Nanobody variants modelled against a plant ACB domain-containing protein

The target was an acyl-CoA-binding (ACB) domain-containing protein from a flowering plant (Mesangiospermae). The site comprised an extended segment near its N terminus and the adjoining helical surface, both rich in glutamate.

Target sequence: MASIDLPPPSNSKKSTDANENETPSLPWEEFEEFAEKAKTLPDTISNEDKLLLYGLYKQATVGPVTTGRPGIFNLKDRYKWDAWKAVEGKSKEEAMADYITKVKQLLEEASASTS

Starting nanobody (VHH) sequence: EVQLVESGGGLVQPGGSLRLSCAASGFTISDNIMSWVRQAPGKGLEWIGRIKEDGSTFYNPSLESLVTISRDNSKNTLYLQMNSLRAEDTATYYCARRRRSLRRPGYYYYYWGQGTTVTVSS

Modelled complex:
Amino acid sequence: MASIDLPPPSNSKKSTDANENETPSLPWEEFEEFAEKAKTLPDTISNEDKLLLYGLYKQATVGPVTTGRPGIFNLKDRYKWDAWKAVEGKSKEEAMADYITKVKQLLEEASASTS
Amino acid sequence: EVQLVESGGGLVQPGGSLRLSCAASGFTISDNIMSWVRQAPGKGLEWIGRIKEDGSTFYNPSLESLVTISRDNSKNTLYLQMNSLRAEDTATYYCARRRRSLRRPGYYYYYWGQGTTVTVSS
Repeated sequence: MASIDLPPPSNSKKSTDANENETPSLPWEEFEEFAEKAKTLPDTISNEDKLLLYGLYKQATVGPVTTGRPGIFNLKDRYKWDAWKAVEGKSKEEAMADYITKVKQLLEEASASTS
Repeated sequence: EVQLVESGGGLVQPGGSLRLSCAASGFTISDNIMSWVRQAPGKGLEWIGRIKEDGSTFYNPSLESLVTISRDNSKNTLYLQMNSLRAEDTATYYCARRRRSLRRPGYYYYYWGQGTTVTVSS
């Protein structure tokens, strides 16, 4: 866990440079960062990848799905529910890590296609 | 000079509520991403959440039901409201100004306050 490696903040009251240290992102902070970056992904990413991100996001932020599967007349809702259900075995931390990894992968693929 | 001074900590009973304040000087809170972070005794840092320049918030999902971040721009003051407190919420609570590191991806520059201690005990 990245937060264990960070030193505690200094109690010295005057040193502004000592208080402004470069630190690695904390776990849920990194998740927030990549959730924001995911908004810049191109619309051309596959529906499978969109659903995977949705499912991982819900598992990370809410936990396992507790509702029943939507009826067949609500196909979009069924696909979303199925994507969330598919990852229900992951802990919130595992889903967080997998979400970050997948967003990084998609961002790299998008960047490579535009270079 | 930039300063962040937290206050409002103290002893609170389990199930209780507490509002922490973070008075800022030397910069404008609403022009910055502001965060709350805590450190329980003998543990590493735990990110609580942040409020962005536009006022939008994001919270650690493990804490989202317990905490609310707000600010009063006329007082240049950041707040953390905590409800339904438990013994495991005993920690030193820090506010911080967060800036992205341009040199190292995945790193932030934090300017930390001095912290305020919250003890949740019967």

All structures and outcomes described here were computed rather than measured. Residues were numbered sequentially along each chain, without an antibody numbering scheme.

In the starting model, binder CDR3 residues G106 to Y110 lay alongside target N21 to S25, joined by backbone hydrogen bonds. Binder W47, F58 and P61 rested on the helical surface, while binder R50, K52 and R98 formed salt bridges among target E29, E32 and E36. Each trial mutated the incumbent, the best design at that point, and mutations were carried forward only when the variant outranked it.

Trial 1 made Y107->N in CDR3, where the tyrosine lay against target E22, T23 and P24. Next to the incumbent, the variant was predicted to bind about equally well. The asparagine touched only E22, adding a hydrogen bond to it. Binder R104, G106 and Y109 lost polar contacts while binder R50 gained a salt bridge to target E36, so gains and losses may have balanced.

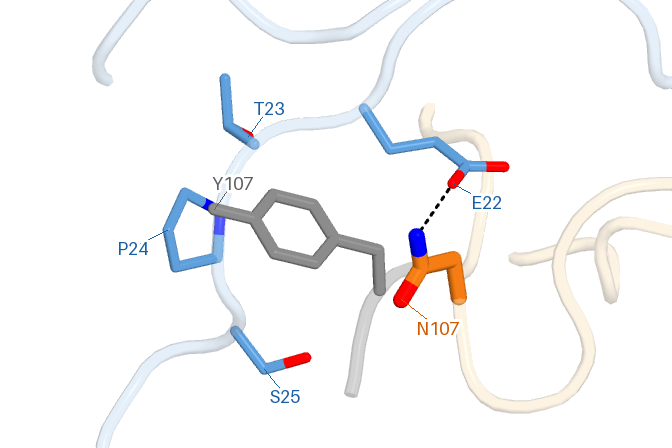
Y107->N beside target E22, T23, P24 and S25, with the old side chain in gray, the new one in orange and target residues in blue. Here and below, any dashes link polar atoms that lie close in one sampled model; the text goes by what most predictions agree on, which may be fewer bonds.

Trial 2 combined T57->I + Y109->K. Binder T57, in CDR2, had no stable target contact, whereas Y109, in CDR3, touched target N21 and E22 and hydrogen-bonded to the latter. Predicted affinity was about the same as the incumbent's. The isoleucine also made no lasting contact, and the lysine rested against E22 without forming a salt bridge.

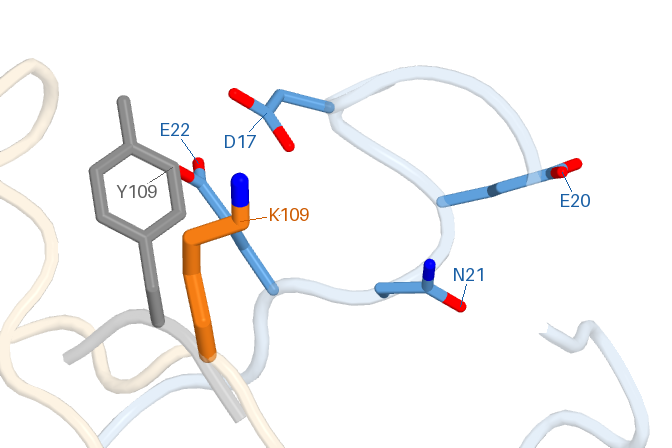
Y109->K with target D17, E20, N21 and E22.

Trial 3 made Y109->K alone, again removing the ring from target N21 and E22. The variant was expected to associate about as readily as the incumbent. The lysine only grazed target E20 to E22, suggesting that the tyrosine's contacts gave little net benefit and that T57->I had concealed no substantial effect.

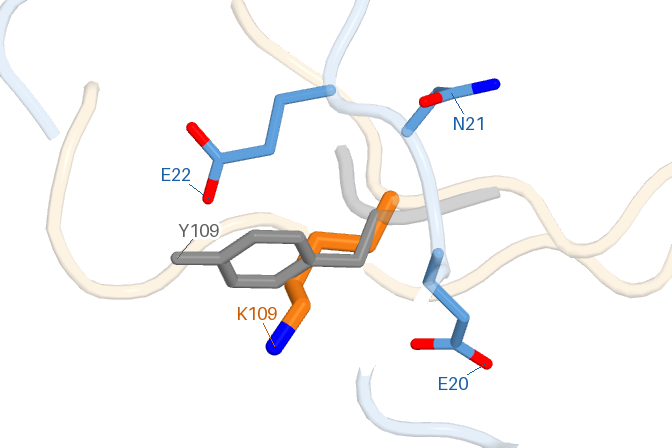
Y109->K with target E20, N21 and E22.

Trial 4 introduced Y110->F in CDR3. The tyrosine touched and hydrogen-bonded to target E29, and its backbone paired with target N21. Relative to the incumbent, computed affinity was greatly lowered, and the binder could not be placed reliably. Since phenylalanine lacks only the hydroxyl, the bond to E29 was probably an important anchor.

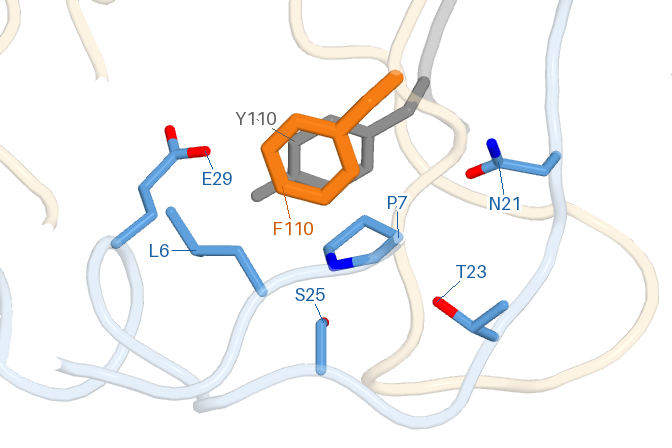
Y110->F among target L6, P7, N21, T23, S25 and E29.

Trial 5 made R50->Y in CDR2, replacing an arginine that lay against target E32 in a salt bridge. The variant was predicted to bind far worse than the incumbent. No dependable complex emerged, plausibly because a bulky neutral ring could not replace the charge pair.

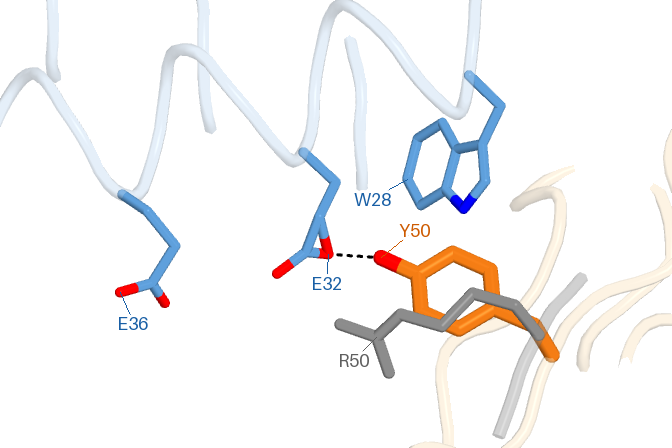
R50->Y with target W28, E32 and E36.

Trial 6 tested Y109->E, at the tyrosine touching target N21 and E22. Modelled affinity was essentially that of the incumbent. The glutamate sat against E22 despite their like charges, which, with the lysine result, suggested that charge mattered little at this position.

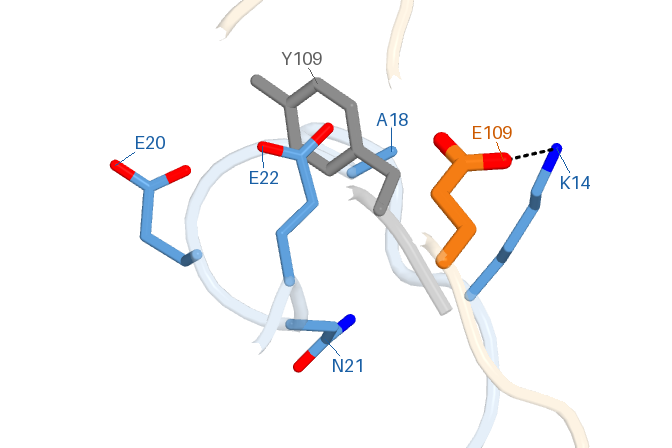
Y109->E with target K14, A18, E20, N21 and E22.

Trial 7 combined I29->V + Y109->E. Binder I29, in CDR1, had no persistent target contact, while Y109 touched target N21 and E22. The variant was expected to associate about as readily as the incumbent. Neither new residue engaged the target steadily, again implying that this tyrosine was dispensable.

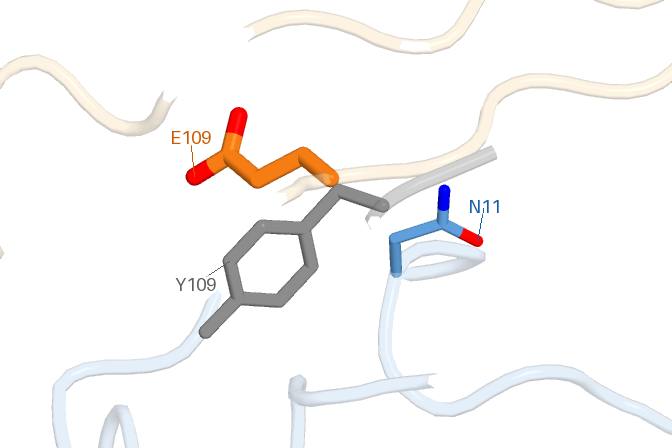
Y109->E with target N11, the previous binder superimposed on the new pose.

Trial 8 made F58->R in CDR2, where the ring rested on target F31 and E32. Predicted affinity fell far below the incumbent's, and no reliable binding geometry was obtained. Despite the acidic surroundings, a positive charge apparently could not substitute for nonpolar contact with F31.

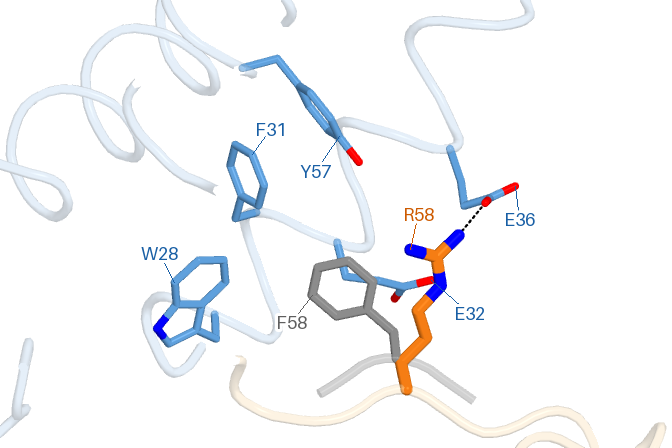
F58->R with target W28, F31, E32, E36 and Y57.

Trial 9 replaced the same ring, beside target F31 and E32, through F58->H. Next to the incumbent, this variant was predicted to bind far worse, and its placement was uncertain. Histidine is aromatic but smaller and more polar, so both substitutions pointed to a need for hydrophobic bulk.

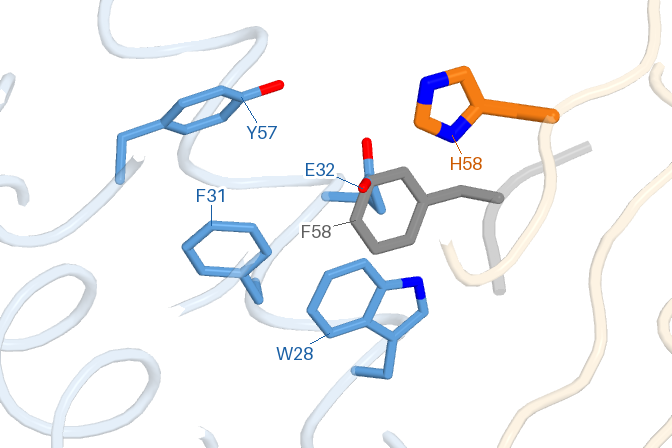
F58->H with target W28, F31, E32 and Y57.

Trial 10 tested R50->K at the salt bridge to target E32. Computed affinity was much lower than the incumbent's, with no trustworthy pose. Because lysine retained the charge, the position seemed to depend on arginine's reach or its flat guanidinium group, which can donate several hydrogen bonds.

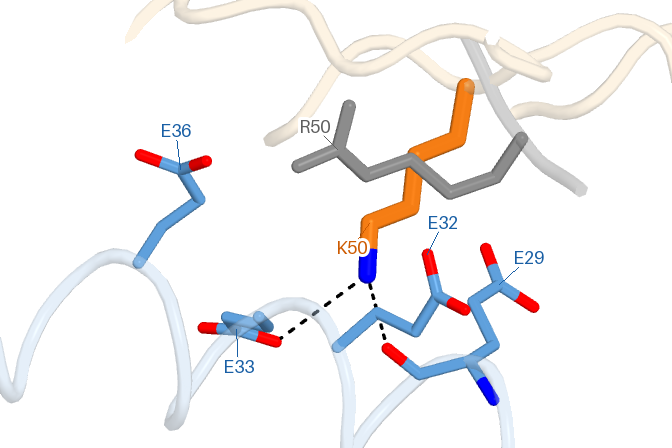
R50->K with target E29, E32, E33 and E36.

Trial 11 combined R99->H + Y107->L in CDR3. The arginine formed a salt bridge with target E20, and the tyrosine covered target E22 to P24. The variant was predicted to associate about as readily as the incumbent. The histidine had no stable partner and the leucine touched only E22, so the lost contacts appeared peripheral.

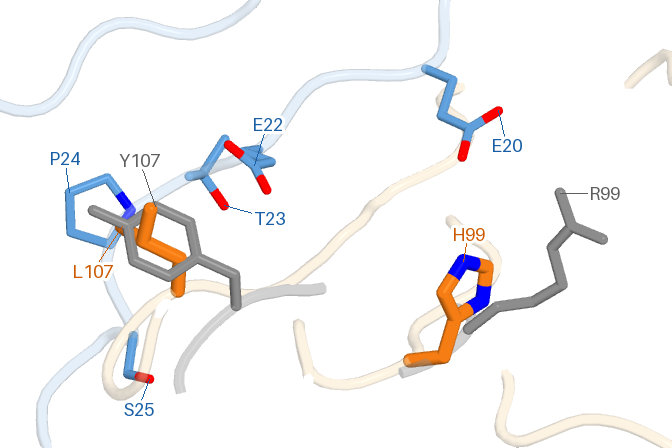
R99->H + Y107->L with target E20 and E22 to S25.

Trial 12 combined R103->G + Y109->A, both in CDR3. The arginine merely brushed target E22, while the tyrosine contacted target N21 and E22. Predicted affinity was raised, and the variant replaced the starting design as incumbent. The glycine made no steady contact, the alanine scarcely reached N21, and binder Y108 lost a hydrogen bond to target T23. These contacts did not explain the gain, and neither mutation could be credited alone.

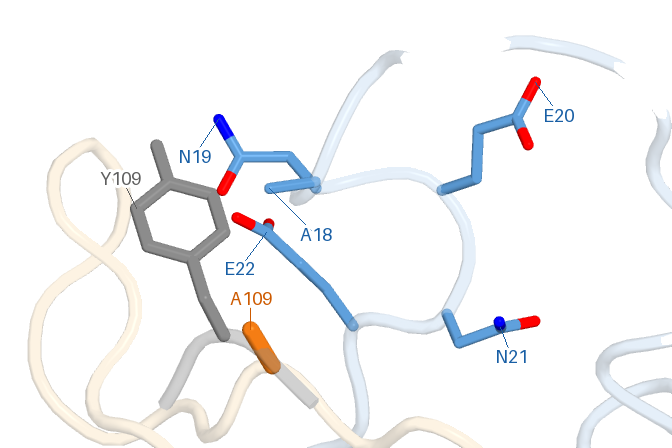
Y109->A with target A18 to E22.

Trial 13 added R50->D + K52->R to this incumbent, altering the CDR2 residues that formed salt bridges with target E32 and E36, respectively. The variant was predicted to bind far worse and had no well-defined placement. Repulsion between the aspartate and E32 was plausible, given the sensitivity of binder position 50, but the effect of K52->R was not isolated.

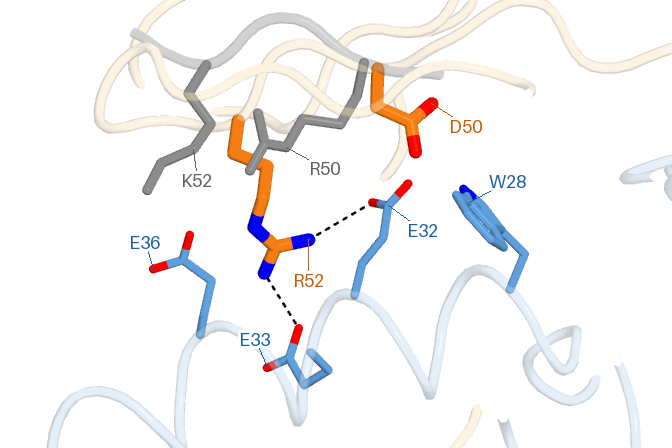
R50->D + K52->R with target W28, E32, E33 and E36.

Trial 14 made A109->L, where the alanine had only a glancing contact with target N21. Modelled affinity was higher than the incumbent's, and the leucine was carried forward with G103. It packed against target E20 and N21, and binder framework residue W112 gained a backbone hydrogen bond with target N19 and a further hydrogen bond to N21. Leucine may have seated this end of the paired strands better than the short alanine or the more polar residues tried earlier.

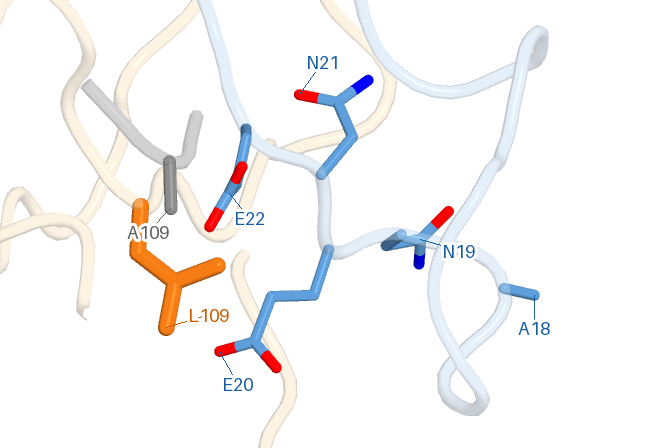
A109->L with target A18 to E22.

Trial 15 introduced Y111->V in CDR3, where the tyrosine lay against target N19 and E20. The variant was expected to associate less readily than the incumbent. Valine kept only the E20 contact, binder L109 shifted from target N21 to E22, and binder W112 lost its new hydrogen bonds. The side chain was perhaps too short to hold N19 in place.

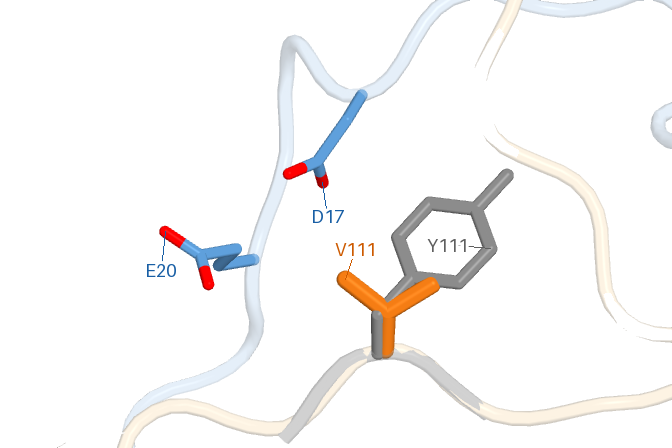
Y111->V with target D17 and E20, the previous binder superimposed on the new pose.

Trial 16 made R98->K in CDR3. The arginine lay against target E29 and formed salt bridges with it and target E32. Relative to the incumbent, computed affinity was neither appreciably raised nor lowered, so arginine was retained. Lysine preserved the E29 interactions but lost E32, while binder L45 and W112 gained contacts with target P7 and P8, respectively. The bridge to E32 was probably either dispensable or compensated.

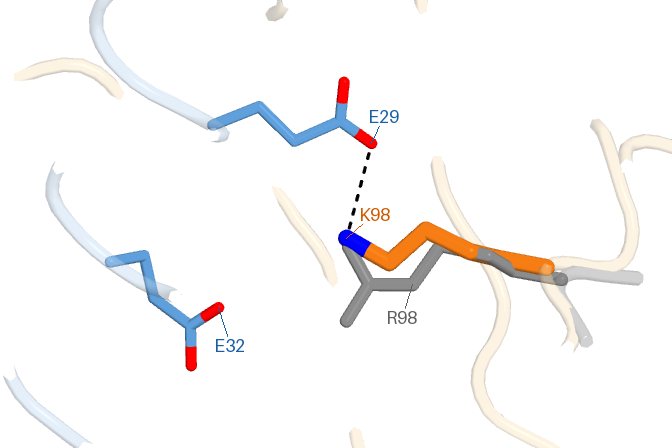
R98->K with target E29 and E32.

Trial 17 tested Y111->L, again replacing the ring against target N19 and E20. The variant was predicted to bind better than the incumbent and succeeded it. Unlike valine, leucine kept both contacts and left the hydrogen bonds of binder W112 intact, suggesting that reach mattered more than aromaticity. The only contact lost was between binder Y110 and target T23, which did not explain the advantage over tyrosine.

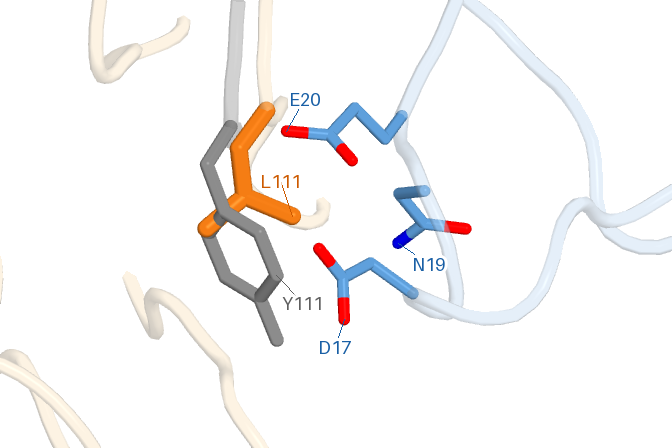
Y111->L with target D17, N19 and E20.

The highest-ranked design thus differed from the start by R103->G + Y109->L + Y111->L. It was predicted to bind far better than the starting nanobody, although its interface was modelled with only moderate confidence.

Final nanobody sequence: EVQLVESGGGLVQPGGSLRLSCAASGFTISDNIMSWVRQAPGKGLEWIGRIKEDGSTFYNPSLESLVTISRDNSKNTLYLQMNSLRAEDTATYYCARRRRSLGRPGYYLYLWGQGTTVTVSS

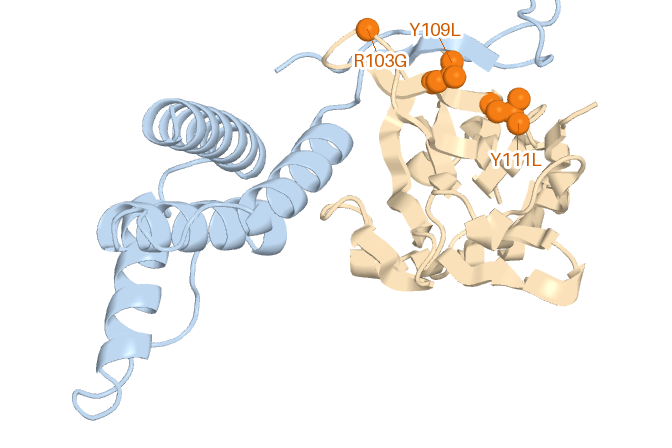
The final complex, with the target in pale blue, the binder in pale orange and side chains differing from the start as orange spheres.

At the target's helical surface, the predictions favored a binder with arginine at 50 facing target E32, a hydrophobic ring at 58 against target F31, and tyrosine at 110 bonded to target E29. Even lysine, histidine and phenylalanine, respectively, were substitutions to avoid. Binder position 98 accepted either arginine or lysine, while binder W47, K52 and Y108 also contacted this surface but were not tested individually.

Along the extended segment, the predictions favored backbone pairing from binder G106 to W112, supported by leucines at 109 and 111 against target N19, E20 and N21, and disfavored the shorter valine at 111. Binder positions 99 and 107 tolerated change, and glycine at 103 was favored only as part of a double mutation. Despite the target's acidity, adding positive charge at binder position 58 or 109 brought no predicted benefit, and the preferred side chains at both were nonpolar.